Scientist: Which surface of the target does this binder cover? The target is a T9SS C-terminal target domain-containing protein from Chryseobacterium carnipullorum, and the binder is an antibody Fv with a heavy chain (HC) and a light chain (LC).
Target sequence: MSDLHEFYYSVSDQKKYERKTSVYPDPVKEALTIQNAPSKEYKIFSMVGNLSLSGSLERDSIHVSGLTKRVYIIQIGDVIKKFIKD
Starting binder: VH: QVQLQQSGPELVKPGVSVKISCKASGYTSTVSFIYWVKQRPGQGLEWIGWIAQVFDATKYNEKFKGKATLTADTSSSTASMQLSSLTSEDSAVYFCARNDSANLIYWGQGTSVTVSS VL: DIVLTQSPASLAVSLGQRATISCRASESLYDNGYNYLNWYQQKPGQPPKLLIYRASTLASGIPARFSGSGSRTDFTLTINPVEADDVATYYCQQTVSNPLTFGSGTKLEIK

The two are predicted to dock like this:
């Protein structure tokens, strides 16, 4: 009972702990918040493929006020999200 | 190290279509843009378009809309360009190129397309 | 469309001397703190090879005798000293906006 029960709950609990990464607000003006980031390192690309900004998250946040207003792609580990800088 | 291998040369008649493939090998980032470039003999470089499959997006040079169609298959790490309704003006070497997650650009070896009557 | 005007169309330079190639853009290439101008070298039968990106950053594996300078609309590729292996055509490219565009090229020959 304990071995099989613990195995079942261990597998189930691992799935529950794989939280979805969120990137907000969208659109963003000043600071982009990354909830449940799988990495501290980020890269932000323009829609022509330029690396426009990169660095490490500070308090789950990225200062983007200096980015030109347009659509961007952010990569954090294996997570890729689109956002609008406004 | 990223390497791009393009499909072999094509010799075709006017009016047909051809599909050029570009396969990436080695390390590749999950965010990449695959760029396609045309170069006619003895002439300069002309951007056709790009595809970024990770966010399901393509962009075409207006000059090539209706001529070129870009697709990609992530399971095989292969991007493709189909050129339709070929004419002699389409005779050129076609390159694929790929950025990495830094600003470096890697190029395929080129695919020669010759359209002869 | 951003037009890139290269000059000269061709030049011949003695071994060991300086070669200077100009690229002028019809609009500023400055965006998000960088100038998005690449320089490529292309030899016959080969793909282009990246030399310089973001106007002045030397690409991996490229000798320091290649350098890039300039900002906004006026850019320069400098080869100093010129070596025999540098015989090629050189292209600038902007990557600030779609459509991506290239300069018309500059052919370098040795005197």
């Amino acid at each position: 009972m304990s071995d099989l029960h613990e195995f079942y709950y261990s597998v189930s609990d691992q799935k529950k702990y794989e939280r979805k990464t969120s990137v907000y607000p969208d659109p963003v003006k000043e600071a982009l918040t990354i909830q449940n980031a799988p990495s501290k390192e980020y890269k932000i690309f323009s829609m022509v493929g330029n690396l426009s900004l990169s660095g490490s998250l500070e308090r789950d946040s990225i200062h983007v006020s200096g980015l030109t207003k347009r659509v961007y792609i952010i990569q954090i580990g294996d997570v890729i999200k689109k956002f609008i800088k406004d | 190290q990223v390497q791009l291998q393009q499909s072999g040369p094509e010799l075709v008649k006017p009016g047909v279509s051809v599909k050029i493939s570009c396969k990436a090998s080695g390390y590749t980032s999950t965010v990449s843009f695959i760029y396609w470039v045309k170069q006619r003999p003895g002439q300069g470089l002309e951007w056709i378009g790009w595809i970024a499959q990770v966010f399901d997006a393509t962009k075409y040079n207006e000059k090539f809309k209706g001529k070129a169609t870009l697709t990609a298959d992530t399971s095989s790490s292969t991007a493709s360009m189909q050129l339709s309704s070929l004419t002699s003006e389409d005779s050129a070497v076609y390159f694929c190129a790929r950025n990495d997650s830094a600003n470096l650009i890697y190029w395929g070896q080129g695919t020669s397309v010759t359209v002869s009557s | 469309d951003i037009v890139l005007t290269q000059s000269p169309a061709s030049l011949a330079v003695s071994l060991g001397q300086r070669a200077t190639i100009s690229c002028r853009a019809s609009e500023s290439l400055y965006d998000n703190g960088y100038n998005y101008l690449n320089w490529y070298q292309q030899k016959p039968g080969q793909p282009p090879k990246l030399l310089i990106y973001r106007a002045s950053t030397l690409a991996s594996g490229i000798p320091a005798r290649f350098s890039g300078s300039g900002s906004r609309t006026d850019f320069t590729l400098t080869i100093n000293p010129v070596e025999a292996d540098d015989v090629a055509t050189y292209y600038c490219q902007q990557t600030v906006s779609n459509p991506l565009t290239f300069g018309s090229g500059t052919k370098l020959e040795i005197k």
I number residues sequentially along each chain as shown.

Colleague: It covers a patch of strands and loops. The strands offer greasy side chains, Phe45, Ile73 and Ile80, among charged ones, Lys43, Arg70 and Lys82. Beside them lies a loop running from Met47 to Leu51. HC Val31, Phe33 and Phe55 pack on the greasy part, and HC Tyr35, Asn99 and Asn103 hydrogen-bond to the loop's backbone. LC Asp31 forms a salt bridge with target Arg70, and LC Thr95 bonds to target Asn50. All of this comes from modelled structures, and the effects on binding are computed estimates that no experiment has tested.

Scientist: Take the variant V31A/Y35R/F55L/N103R, all in HC: CDR-H1, H1, H2 and H3. How does it do against the parent?

Colleague: It is predicted to bind worse, so the parent stays. Val31 packs on target Phe45, Gln75 and Ile80, while Ala31 reaches only Phe45, probably because it is smaller. Arg35 keeps Tyr35's hydrogen bond to the Val48 backbone, and Leu55 keeps Ile73 and adds Ile80. Arg103 loses Asn103's bond to the Leu51 backbone. The pose also shifts, costing HC Asn99 its bond to Gly49 and HC Ser101 its contacts with Lys43. With four changes together, none can be singled out.

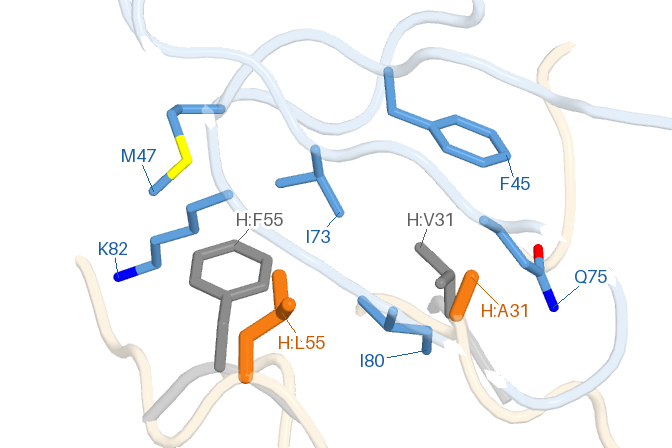
Close-up of HC V31A and F55L, with the old side chains in gray, the new ones in orange and target residues Phe45, Met47, Ile73, Gln75, Ile80 and Lys82 in blue. In every panel, a dashed line is a polar contact in that particular model; the discussion ignores those that don't recur across predictions.

Scientist: Next, HC F33M/S101G/N103V with LC D31Y. The HC changes are in CDR-H1 and H3, the LC one in CDR-L1.

Colleague: This variant is less likely to bind than the parent, by the model, and is set aside. The modelled placement is too uncertain for its new contacts to be read. What is at stake is clearer: Phe33 packs on target Met47, Val48, Gly49 and Ile73, Ser101 bonds to Lys43, Asn103 to the Leu51 backbone, and LC Asp31 pairs with Arg70. Tyr31 has no negative charge to offer that arginine, which may contribute.

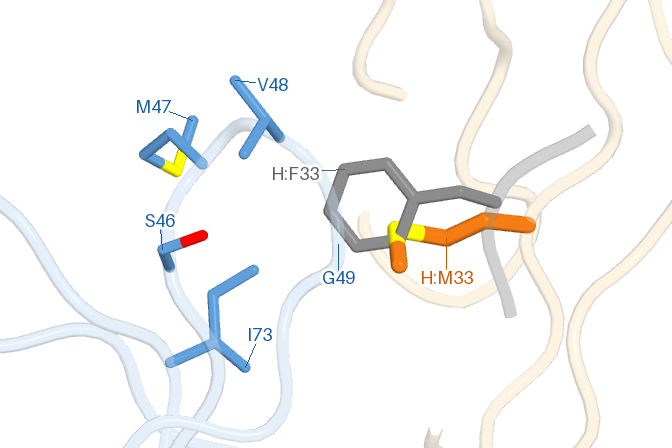
Close-up of HC F33M, the variant laid onto the earlier design's pose, with target residues Ser46, Met47, Val48, Gly49 and Ile73.

Scientist: And T30I/A52L, in HC CDR-H1 and H2?

Colleague: It comes out ahead of the parent in the prediction, and both changes carry forward. Thr30 hydrogen-bonds to target Gln75; Ile30 gives that up and packs on Asp78 and Ile80 instead. Ala52 has no steady contact, and Leu52 only grazes Ile73. HC Phe55 also gains packing on Lys82. A plausible reason is the extra greasy contact with Ile80, though the two changes aren't separated.

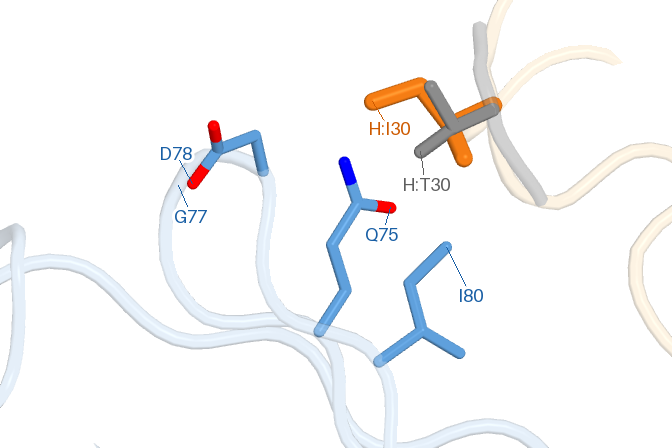
Close-up of HC T30I, the old binder laid onto the new pose, with target residues Gln75, Gly77, Asp78 and Ile80.

Scientist: From that new parent, what about F33L/F55G, in HC CDR-H1 and H2?

Colleague: Predicted affinity decreases by a large margin, and the parent stays. Leu33 makes only light contact with target Val48 and Gly49, where Phe33 packs on those two plus Met47 and Ile73. Gly55 loses all of Phe55's packing on Ile73, Ile80 and Lys82. The pose shifts, and HC Ile30, Val31 and Asn103 each lose a contact. Removing so much greasy surface at once probably explains the drop, but not how it divides between the two changes.

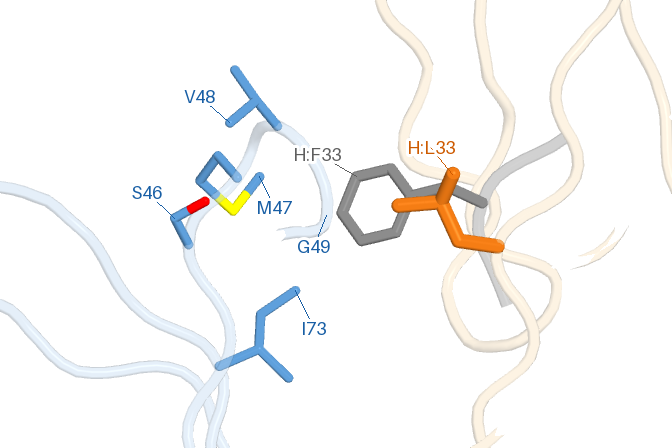
Close-up of HC F33L, with target residues Ser46, Met47, Val48, Gly49 and Ile73.

Scientist: Now a single change in CDR-H2, HC F55Y.

Colleague: It scores about level with the parent, which is kept. Tyr55 packs on the same three target residues, Ile73, Ile80 and Lys82, and adds a hydrogen bond to the Lys82 backbone. The ring contacts are preserved, and the extra bond seems to add little in the prediction.

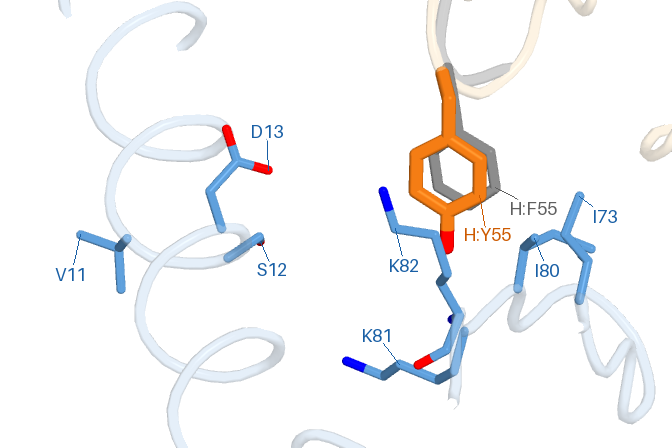
Close-up of HC F55Y, with target residues Val11, Ser12, Asp13, Ile73, Ile80, Lys81 and Lys82.

Scientist: How about L52I/S101W, in HC CDR-H2 and H3?

Colleague: It is inferior to the parent by the score, and neither change is kept. Ile52 still makes only light contact, now with target Met47 as well as Ile73. Ser101 bonds to and packs on Lys43; Trp101 leaves that lysine for Phe45 and Gln75. HC Val31 loses Phe45 and HC Val54 loses Ile80. The bulky tryptophan may be displacing its neighbours, though the variant doesn't isolate it.

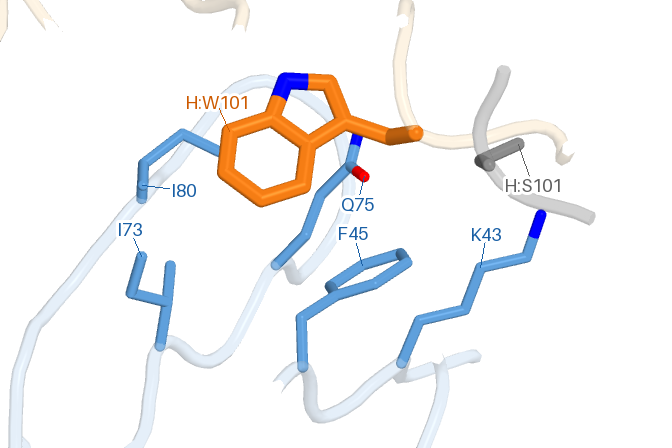
Close-up of HC S101W, with target residues Lys43, Phe45, Ile73, Gln75 and Ile80.

Scientist: On the light chain, Y36W in CDR-L1?

Colleague: This one is predicted to bind better, and LC Trp36 joins the parent. Tyr36 packs on target Asn50 and hydrogen-bonds to the Leu51 backbone. Trp36 keeps the packing but loses the bond, while HC Asn103 gains packing on Leu51. As this is a single change, the gain belongs to it; the larger aromatic surface may outweigh the lost bond.

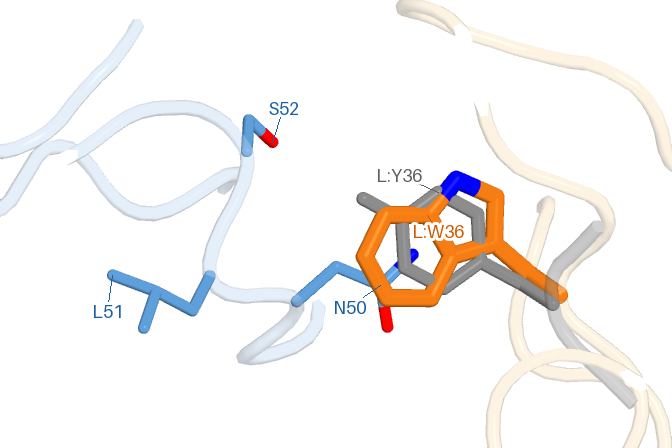
Close-up of LC Y36W, with target residues Asn50, Leu51 and Ser52.

Scientist: And D100E, in HC CDR-H3?

Colleague: There is essentially no difference from the parent, which stays. Neither Asp100 nor Glu100 has a steady target contact, and the charge is the same. The model does drop HC Ser101's contacts with Lys43 and HC Val31's packing on Ile73, yet the score hardly responds, and the contacts don't say why.

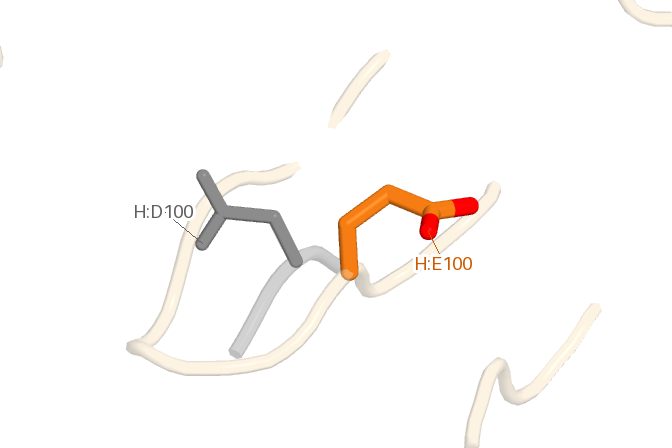
Close-up of HC D100E, where no target residue is close enough to be drawn.

Scientist: Then F33I/L52F, in HC CDR-H1 and H2?

Colleague: It falls behind the parent in the prediction, so both changes are dropped. Phe52 packs on target Ile73, which Leu52 only grazes. Ile33, however, touches Met47, Val48 and Gly49 lightly and loses Ile73, and HC Val31 loses Ile73 too. An aromatic ring at 52 apparently doesn't make up for a missing one at 33.

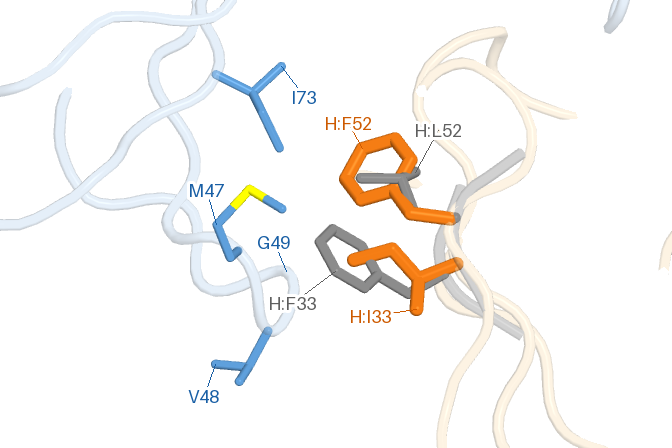
Close-up of HC F33I and L52F, the old binder laid onto the new pose, with target residues Met47, Val48, Gly49 and Ile73.

Scientist: What about F33G/S101T, in HC CDR-H1 and H3?

Colleague: By the model, it is less likely to bind than the parent, which remains in place. Gly33 has no side chain to pack, and all four of Phe33's target contacts go. Thr101 packs on Phe45 but loses Ser101's bond to Lys43. The pose shifts, and HC Asn99 loses its bond to the Gly49 backbone. The empty space at 33 is a likely contributor, but the two changes come as a pair.

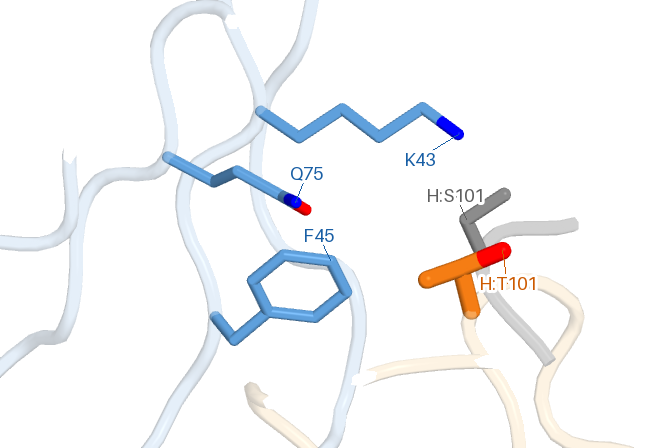
Close-up of HC S101T, with target residues Lys43, Phe45 and Gln75.

Scientist: Next, HC F33R/L52M/F55Y with LC V96Y, in CDR-H1, H2, H2 and L3.

Colleague: It is predicted to bind far worse, and the parent is unchanged. Arg33 hydrogen-bonds to the Met47 backbone and still packs on Met47, Val48 and Gly49, but loses Ile73. Met52 packs on Ile73, Tyr55 bonds to the backbones of Ile80 and Lys81, and LC Tyr96 makes only light contacts. The contact list looks too healthy for so large a drop. Placing a charge where a greasy ring sits may be part of it, but four changes are mixed here.

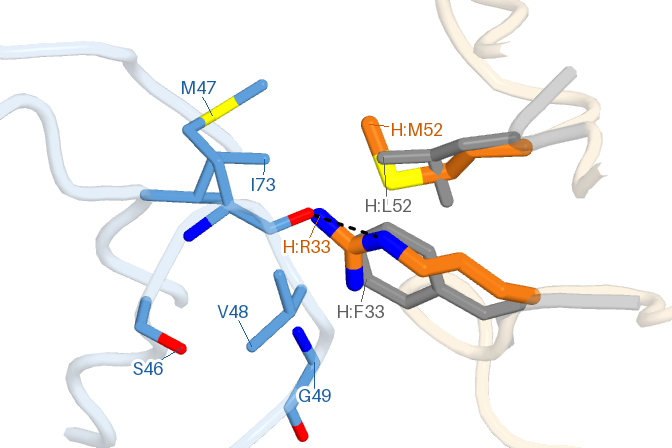
Close-up of HC F33R and L52M, the old binder laid onto the new pose, with target residues Ser46, Met47, Val48, Gly49 and Ile73.

Scientist: And L100Y alone, in LC CDR-L3?

Colleague: Predicted affinity decreases sharply, so LC Leu100 stays. The contacts don't explain it: Tyr100 still packs on target Val48 and adds a hydrogen bond to its backbone, and LC Asn32 gains a bond to Ser52. Only HC Val31's packing on Ile73 is lost. Perhaps the larger, more polar side chain fits poorly here, but that is a guess.

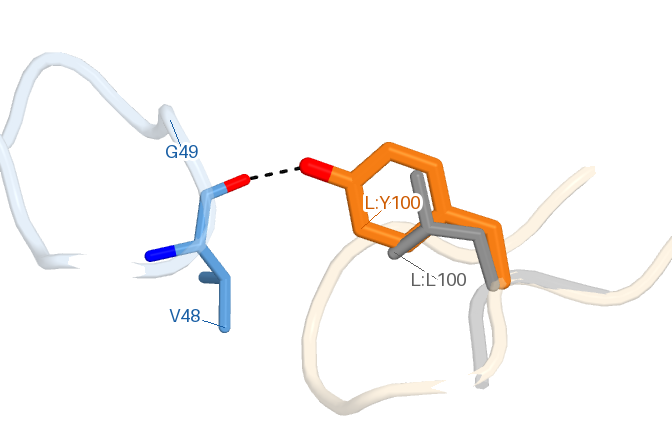
Close-up of LC L100Y, the old binder laid onto the new pose, with target residues Val48 and Gly49.

Scientist: Now HC V31M/F55L/S101D with LC T95F, in CDR-H1, H2, H3 and L3.

Colleague: It is superior to the parent by the score, and all four changes carry forward. Met31 packs on the same target residues as Val31: Phe45, Ile73, Gln75 and Ile80. Leu55 keeps Ile73, Ile80 and Lys82. Asp101 replaces Ser101's hydrogen bond to Lys43 with a salt bridge, a natural match of opposite charges. LC Phe95 loses Thr95's side-chain bond to Asn50 but keeps the backbone one, and packs on Val48, Gly49 and Asn50. HC Trp50 and LC Asn98 each gain a bond to the Met47 backbone, while HC Phe33 loses Met47. The gain belongs to the set, not to any one member.

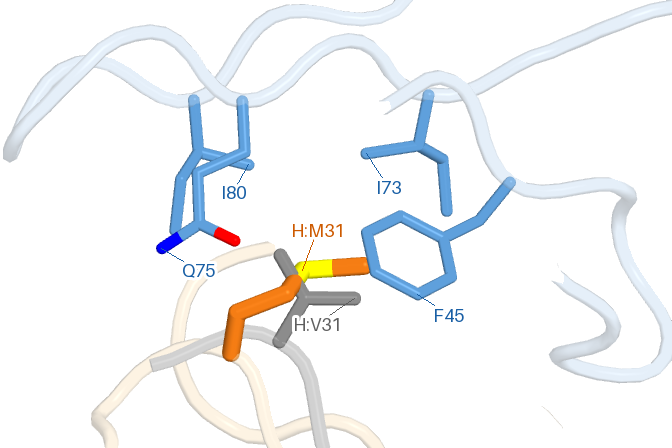
Close-up of HC V31M, with target residues Phe45, Ile73, Gln75 and Ile80.

Scientist: From there, I30V/F33L, both in HC CDR-H1?

Colleague: The prediction puts it behind the parent, so neither change is adopted. Val30 still packs on target Ile80. Leu33 packs only on Gly49, losing Phe33's contacts with Val48 and Ile73, and LC Asn98 loses its bond to Met47. The loss of the aromatic ring is the likelier cause, though not an isolated one.

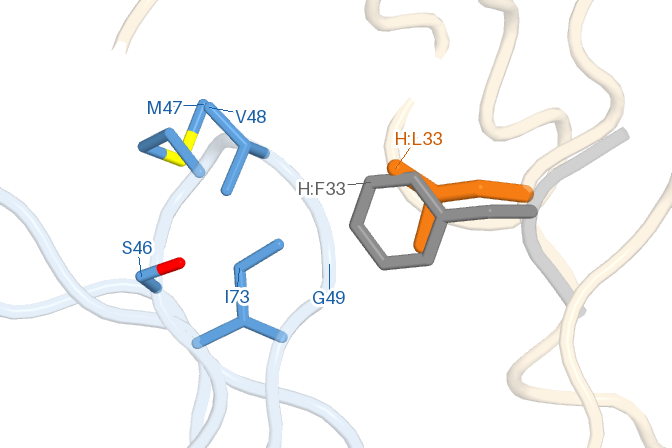
Close-up of HC F33L, with target residues Ser46, Met47, Val48, Gly49 and Ile73.

Scientist: And L55I, in HC CDR-H2?

Colleague: It is neither better nor worse to any meaningful degree, and Leu55 is retained. Ile55 packs on target Ile73 and Ile80 but loses Lys82. The two side chains are similar in size and greasiness, which fits the flat result.

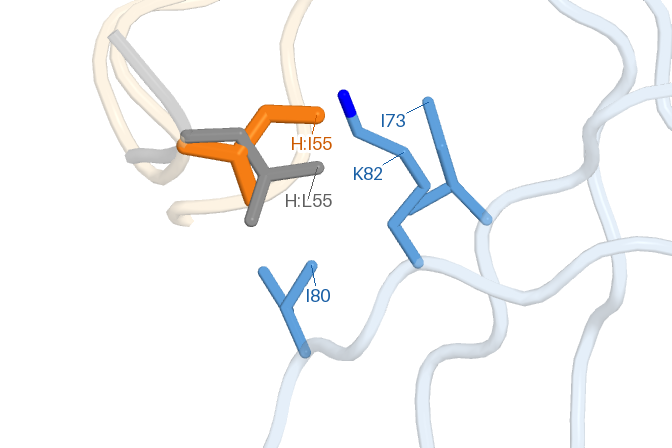
Close-up of HC L55I, the old binder laid onto the new pose, with target residues Ile73, Ile80 and Lys82.

Scientist: Which design stands as the best, then?

Colleague: The parent carrying HC T30I/V31M/A52L/F55L/S101D and LC Y36W/T95F. It is predicted to bind far better than the starting design.
Best design: VH: QVQLQQSGPELVKPGVSVKISCKASGYTSIMSFIYWVKQRPGQGLEWIGWILQVLDATKYNEKFKGKATLTADTSSSTASMQLSSLTSEDSAVYFCARNDDANLIYWGQGTSVTVSS VL: DIVLTQSPASLAVSLGQRATISCRASESLYDNGYNWLNWYQQKPGQPPKLLIYRASTLASGIPARFSGSGSRTDFTLTINPVEADDVATYYCQQFVSNPLTFGSGTKLEIK

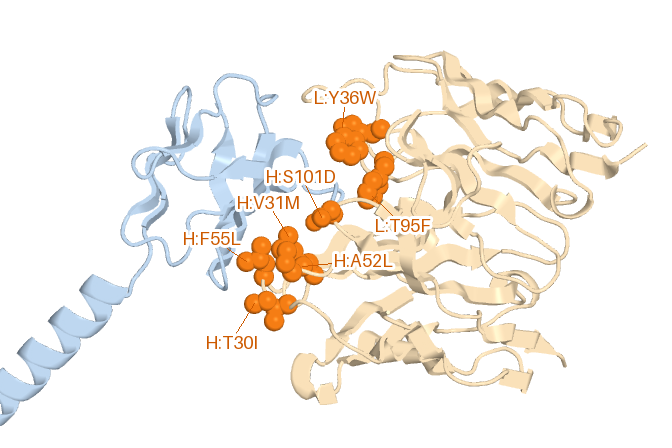
The whole final complex, with the target in pale blue, the binder in pale orange and the side chains that differ from the start as orange spheres.

Scientist: What does this target want from a binder?

Colleague: The predictions favor greasy side chains over Phe45, Ile73 and Ile80. HC 33 looks best as Phe: Leu, Met, Ile, Gly and Arg all appear in losing variants, though never alone. HC 55 is more forgiving. Phe to Tyr and Leu to Ile are each neutral alone, while Gly appears in a much weaker pair. At HC 30 and 31, Ile and Met belong to winning sets, and Ala31 to a losing one.

Opposite charge suits the basic residues. HC Asp101 faces Lys43 in a winning set, whereas Gly, Trp and Thr there come in losing ones. LC Asp31 pairs with Arg70, and its one replacement, Tyr, is in a losing set.

Around the Met47 to Leu51 loop, LC 36 favors Trp and LC 100 favors Leu over Tyr, both shown by single changes. LC Phe95 has support only as part of a set. It also seems sensible to keep the side chains that bond to the loop's backbone, such as HC Tyr35 and Asn99.

What to avoid is trimming HC 33 or putting a charge there, and trusting a new hydrogen bond by itself: LC L100Y gains one and still falls far behind.